A leucine on a helix of the target, a bacterial DUF86 domain-containing protein, lies at the heart of this site, offering a hydrophobic surface among charged neighbors. The binder is a nanobody. All structures and outcomes here come from comparing computer predictions, and none has been measured.

Target sequence: MSKDLLYLTSIGEALERITLYTMEGRAAFLASTLLQDGVIRNLIVIGEAVKNLSADLRESETTTPWKSIAGMRDVLIHDYLRVNLEQVWETVARDLPPLGLTVRSLIERQRND

Starting nanobody: QVQLVESGGGLVQPGGSLRLSCAASGFTFSDSLMTWVRQAPGKGPEWIAVIASSGFTRRTDSTKGRFTISRDNAKNTLYLQMTSLKPEDTALYYCAKIDFLGGPDAIAYRGPGTQVTVSS

Predicted complex (target, then binder):
């Protein structure tokens, strides 16, 4: 298994957990520190895994904001007291679905190589 | 292409148990996020439980822990074990495949459902 396939798989698993934690919607998320913590932890996992993807793979998917995704981890770790939960929700609802589709596509390509 | 076929529903007395099955084909089941949803007469759809490809699960609080989702990847089959059934559990139960989307309409494909009727 390539290193890229390992990290892509980790991103996919984290995205699944975020989906599980957000299925009840925005109001449930904002009302539950348990769901919030679960989502934030998995966003950190995603950012870390993206940092470890090869440059070649990242360059092959130029429409994906890899730097922004990796930088998300740094904000969540180093500035967590200023974490805006409504912005976390916006990230989940708006930005993660396109990443999920891209990651699924890349996993399929890595398996077929 | 993607097919989901539910079975195991029927008429059951209050307090009874049922195990629903969902046979899946046309996709890589072991990689998929799967869920059970129910729709009671006159109500909107209600998700019951969800299971990740890793086997990690979440379930709705509304069933008070009486329903357990599981999967058998070797058989491409999703299960819902229902216990202590109550009349308010009467509904059409269907399985669904979810994409990695955080939006409110994450269900990509669903089956036709199996009827569960809890009555004396």

Numbering is sequential along each chain, without an antibody scheme. The leucine, target L20, is surrounded by binder L33 in CDR1 and V50, F56 and R58 in CDR2. Binder S53 hydrogen-bonds to target E16, while CDR3 reaches toward target L15, P97 and R104. Each round mutates the incumbent, the best design so far.

## Round 1: D31E, V50F and T57V

Binder D31 forms a salt bridge with target R111, V50 rests on target L20 and M23, and T57 grazes L20. The calculation disfavors the three mutations together, and the starting design stays. The variant cannot be placed reliably. Phenylalanine may crowd the space that valine fills, though its effect is not isolated.

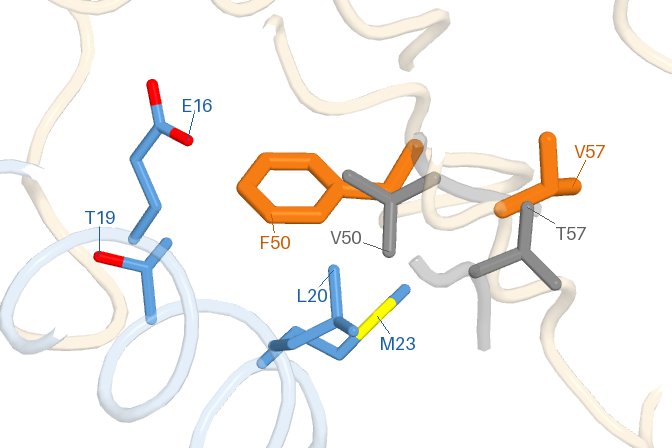
V50F and T57V near target E16, T19, L20 and M23, with old side chains gray, new ones orange and target residues blue. Throughout, dashed lines are the polar contacts of just the one model drawn; the text counts only contacts that most of the models share.

## Round 2: L33E, A52R and I98R

Binder L33 covers target T19 and L20, A52 skims E16 and L20, and I98 meets M23. This variant is less likely to bind, by the model, and is dropped. No dependable pose emerges, perhaps because charges are costly to bury against a largely nonpolar surface.

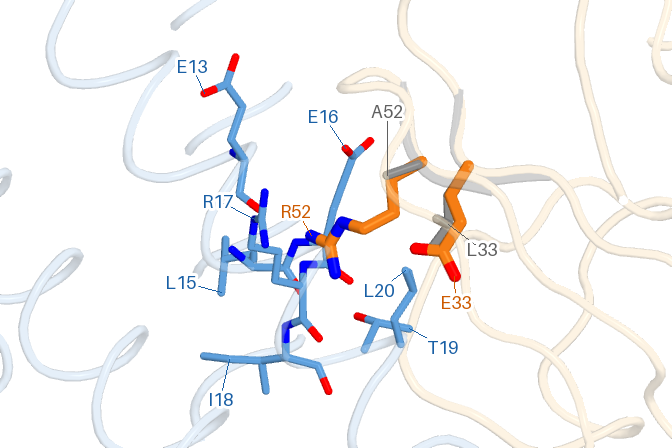
A52R and L33E, overlaid on the earlier pose, near target E16, T19 and L20.

## Round 3: R58Y

Binder R58 lies against target L20 and Y21, hydrogen-bonds to the L20 backbone and pairs with E24. With tyrosine, the modelled interface deteriorates, so arginine stays. The new contacts are uncertain, but tyrosine cannot replace the salt bridge, which is a plausible cause.

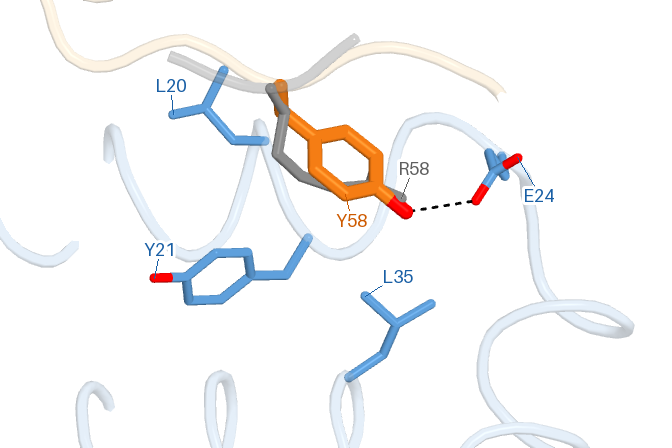
R58Y beside target L20, Y21, E24 and L35.

## Round 4: L101V

Binder L101, in CDR3, touches target P97. The modelled interface is essentially unchanged, and the incumbent stands. Valine also reaches P97, suggesting that a shorter hydrophobic side chain suffices for this contact.

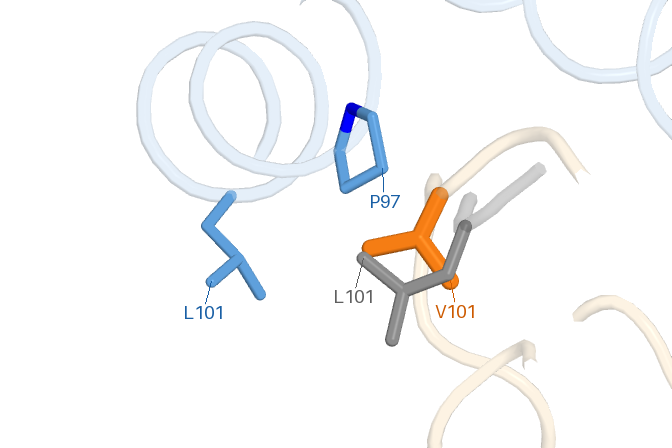
Binder L101V near target P97 and the target's own L101.

## Round 5: F100V and L101F

Binder F100 sits against target L15, E16 and G100, with binder L101 on P97. The calculation shows no clear preference, and neither mutation is kept. Both new residues contact target L15, so the larger side chain at 101 may compensate for the smaller one at 100.

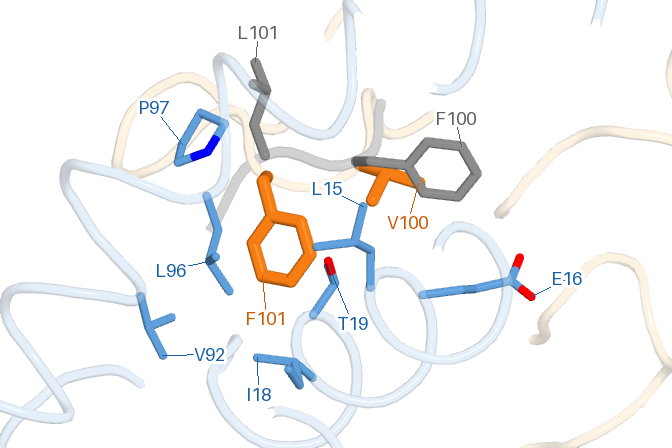
F100V and L101F near target L15, E16, L96 and P97.

## Round 6: D31S and I98L

Binder D31 pairs with target R111, and I98 leans on target M23. By the model, the variant is about as likely to bind as the incumbent, which remains. L98 keeps the M23 contact, while S31 only brushes target E16. Either the salt bridge matters little or the leucine offsets its loss.

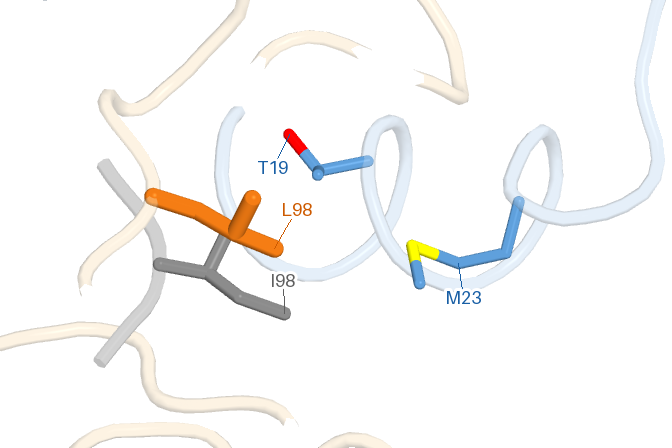
I98L beside target T19 and M23.

## Round 7: F100I

The ring of binder F100 contacts target L15, E16 and G100. The modelled interface improves, and the variant becomes the incumbent. I100 retains L15 and E16. Binder L101 gains contact with target I18 and T19, including a backbone hydrogen bond to T19, although I98 leaves M23. The smaller, branched side chain probably lets the neighboring loop settle closer to the helix.

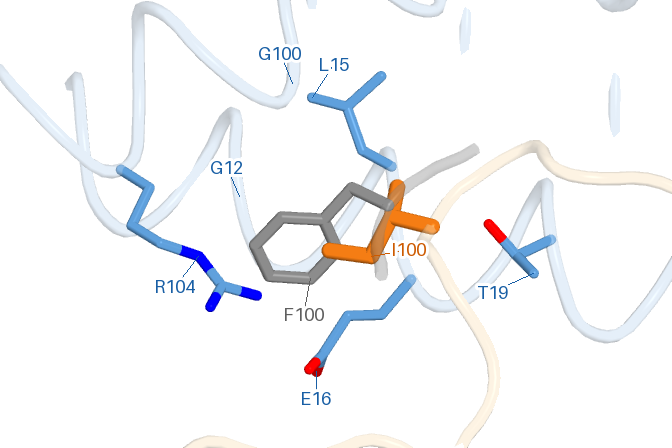
F100I among target L15, E16, T19 and G100.

## Round 8: S53G and F56N

Binder S53 hydrogen-bonds to target E16 through backbone and side chain, while F56 spans target R17, L20 and Y21. The pair is strongly disfavored by the calculation and is discarded. There is no trustworthy pose to inspect. Glycine removes a hydroxyl and asparagine a broad nonpolar face, and either loss could be responsible.

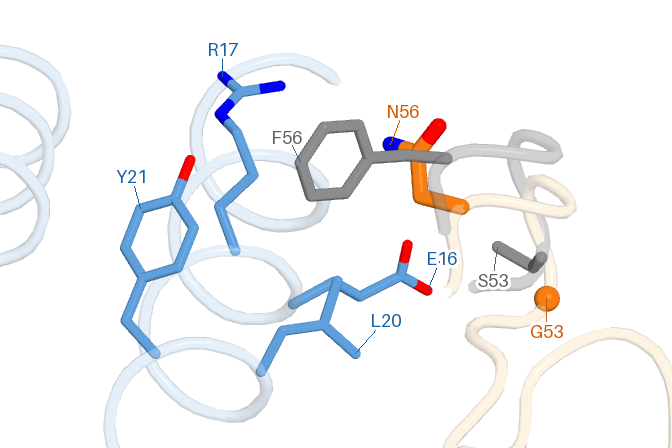
S53G and F56N near target E16, R17, L20 and Y21.

## Round 9: R58Y

In the incumbent carrying I100, binder R58 still engages target L20, Y21 and E24. The tyrosine variant is far less likely to bind, by the model, and is set aside. Its placement is again unresolved. A loss in both backgrounds suggests that arginine's charge and reach matter here.

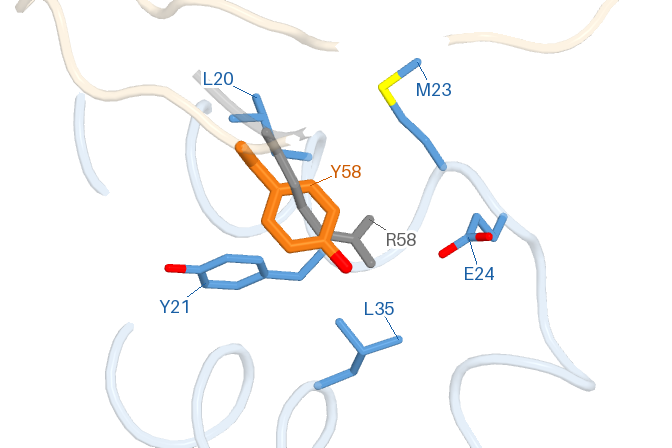
R58Y with target L20, Y21, M23 and E24.

## Round 10: L101Q and G103E

Binder L101 nestles among target I18, T19, L96 and P97, with a backbone hydrogen bond to T19, whereas G103 has no stable partner. The modelled interface deteriorates, leaving the incumbent in place. The pose is uncertain. Glutamine may be too polar for this patch, or replacing glycine may restrict the loop.

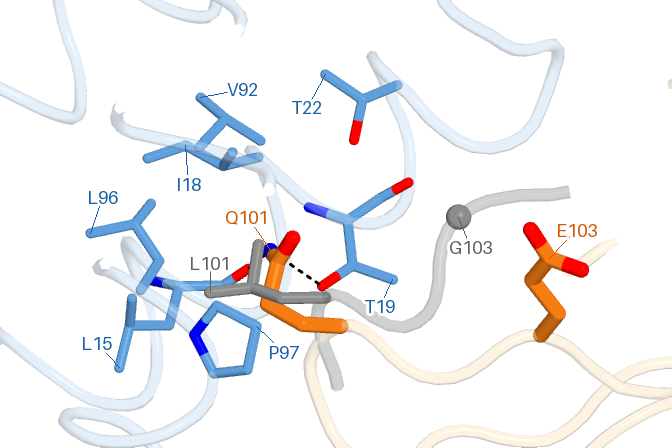
L101Q and G103E near target I18, T19, L96 and P97.

## Round 11: R58Y and L101D

Binder R58 links target L20, Y21 and E24, and binder L101 occupies the patch around target I18 and L96. The calculation heavily disfavors the combination, which is dropped. No reliable contacts can be read. Burying aspartate is probably costly, but R58Y alone already causes a large loss.

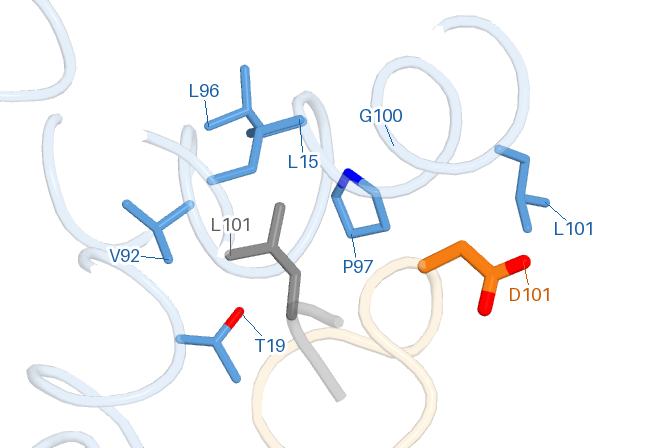
L101D, overlaid on the earlier pose, near target L15, T19, L96 and P97.

## Round 12: S54D, L101V and A106G

Binder S54 just reaches target E16, binder L101 contacts target I18, T19, L96 and P97, and A106 makes no lasting contact. The variant is more likely to bind, by the model, and all three mutations carry forward.

The pose shifts. D54 forms a salt bridge with target R17, and V101 moves onto target L15 and E16. Binder I98 gains target T19 and M23, and D99 adds a backbone hydrogen bond to target R104, while binder A52 and I100 lose E16. The new charge pair is a reasonable explanation, but it cannot be separated from the CDR3 changes.

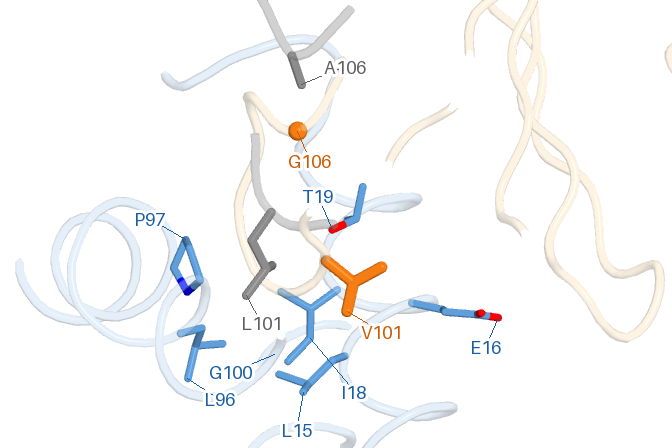
L101V and A106G with target L15, E16, T19 and P97.

## Round 13: D99E and P104L

Binder D99 holds target R104 by a salt bridge and a backbone hydrogen bond, and binder P104 lies against target T22, W89, V92 and A93. The calculation favors this variant, making it the incumbent.

E99 only grazes target T19 and L101, and L104 has no steady partner. In the shifted pose, binder I100 gains target L15, E16 and L96, while binder V50 loses M23, I98 loses T19 and V101 loses L15. Better seating of I100 may help, but the contacts do not clearly explain the gain.

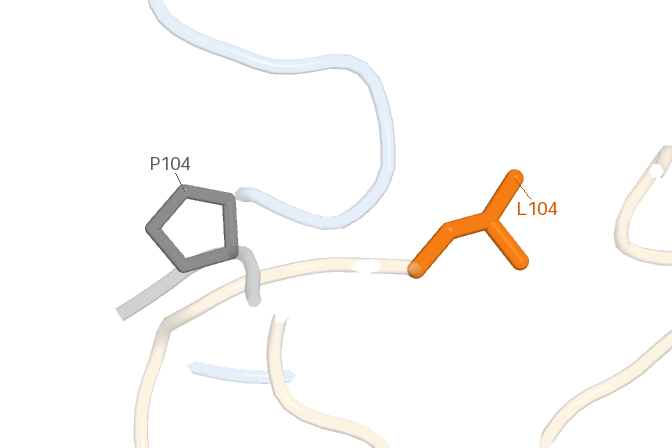
P104L, with the old binder overlaid on the new pose and no target residue near enough to draw.

## Round 14: F56L

Binder F56 covers target R17, L20 and Y21. Leucine makes the design less likely to bind, by the model, so phenylalanine stays. L56 keeps R17 and L20 but misses Y21, suggesting that the ring's breadth matters. Elsewhere, binder I100 loses target E16 and L96, and binder D61 approaches the like-charged target E24.

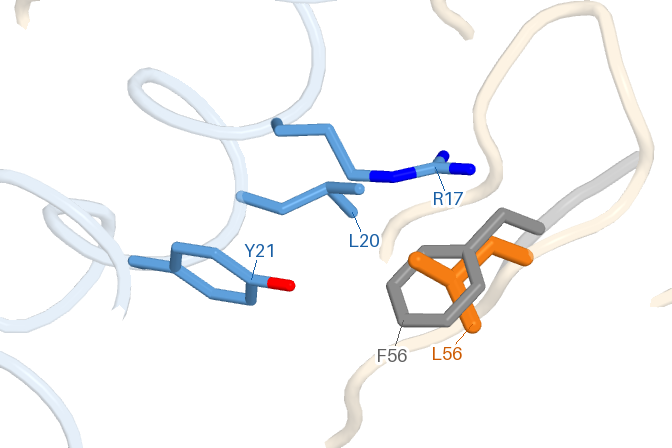
F56L against target R17, L20 and Y21.

## Round 15: I98L

Binder I98 touches target M23. With leucine the modelled interface improves, and the mutation joins the incumbent. L98 touches the same methionine, while binder R58 loses contact with target Y21, so the contacts offer no clear explanation. Leucine's shape may fit better, a benefit that D31S or the earlier pose could have masked in round 6.

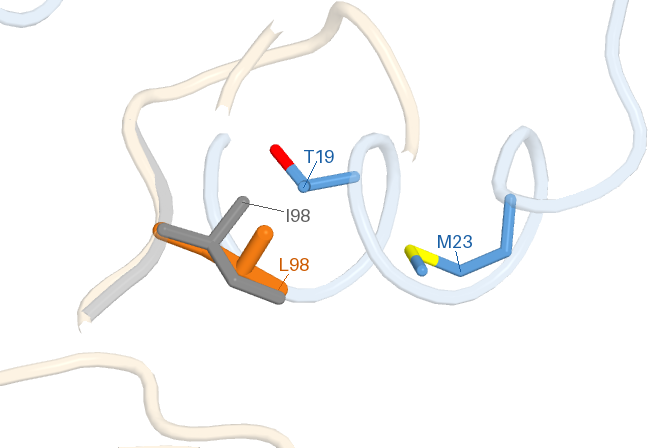
I98L next to target T19 and M23.

## Round 16: A52R

Binder A52 is tucked against target E16. The modelled interface deteriorates sharply, and alanine is retained. The variant has no credible placement. Although arginine could in principle pair with E16, it probably lacks room and may be repelled by target R17.

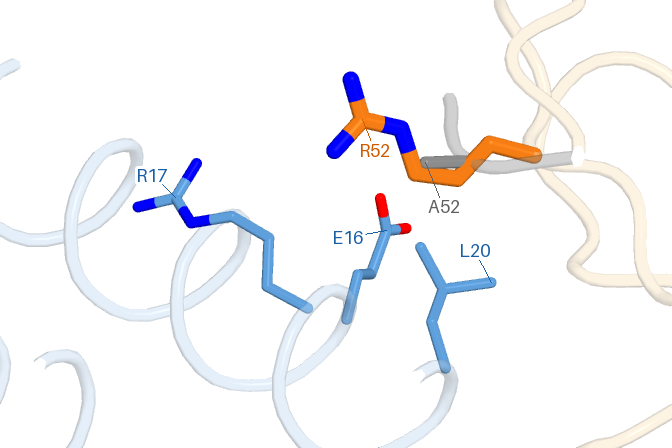
A52R near target E16, R17 and L20.

## Round 17: F56R

Binder F56 again starts against target R17, L20 and Y21. Arginine is strongly disfavored by the calculation and is not kept. R56 retains only R17, likely trading hydrophobic packing for charge repulsion. Binder K97 also nears the positive target R104, while binder D31 loses its salt bridge to that residue and L33 loses target E16.

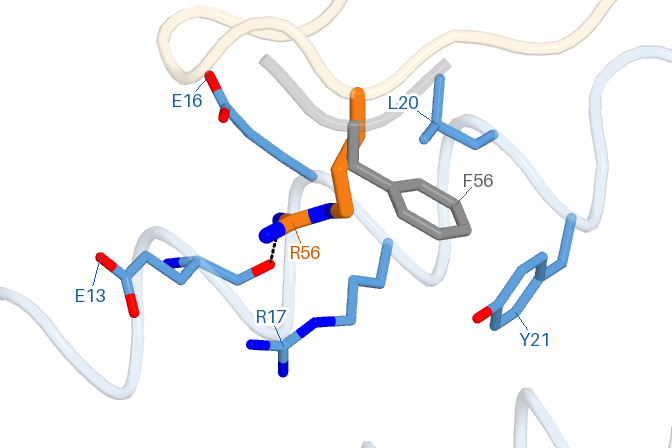
F56R with target E16, R17, L20 and Y21.

## Round 18: V50W

Binder V50 fits against target L20 and M23. By the model, the tryptophan variant is much less likely to bind, and the incumbent holds. No firm pose is found. Overcrowding is the likely reason, consistent with the variant containing V50F in round 1.

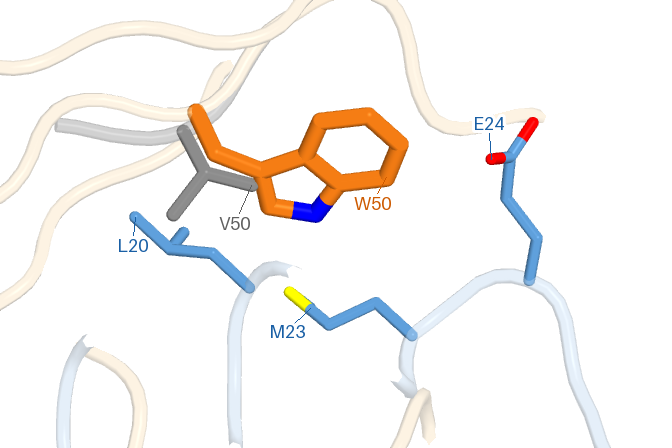
V50W beside target L20, M23 and E24.

## The final design

The best design is the incumbent from round 15, carrying S54D, I98L, D99E, F100I, L101V, P104L and A106G. Its interface is confidently predicted, and by the model it is far more likely to bind than the starting nanobody.

Final sequence: QVQLVESGGGLVQPGGSLRLSCAASGFTFSDSLMTWVRQAPGKGPEWIAVIASDGFTRRTDSTKGRFTISRDNAKNTLYLQMTSLKPEDTALYYCAKLEIVGGLDGIAYRGPGTQVTVSS

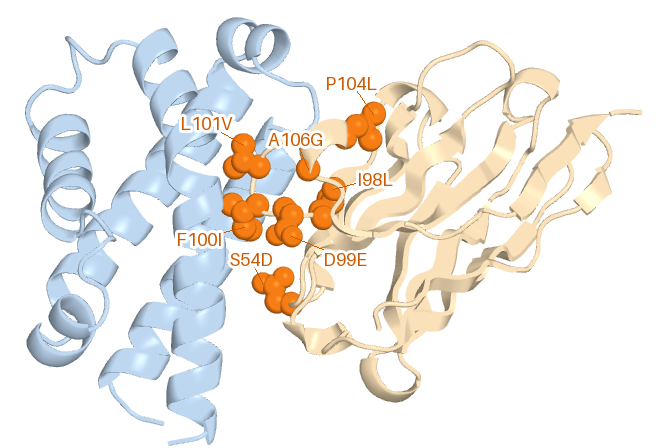
The final complex, with the target pale blue, the binder pale orange and side chains that differ from the start as orange spheres.

The predictions favor a binder that encloses target L20 with well-fitted nonpolar side chains and answers the charges around it. Single mutations support an aromatic ring at binder 56, spanning target R17, L20 and Y21, and arginine at 58, reaching target E24 and the L20 backbone. They also support compact residues at 50 and 52. Binder L33 on target L20, S53 bonded to target E16 and D54 paired with target R17 fit the same picture, though these positions change only alongside others.

In CDR3, the predictions favor medium-sized aliphatic side chains: leucine at 98 against target M23, and isoleucine at 100 against target L15, E16, L96 and P97. Binder 101 tolerates several hydrophobic residues and ends as a valine on target V92, L96 and P97, with a backbone hydrogen bond to T19. By the model, the changes to avoid are bulk at binder 50 or 52, loss of the ring or addition of positive charge at 56, tyrosine in place of R58 and, less certainly, polar or charged side chains at 33, 98 and 101.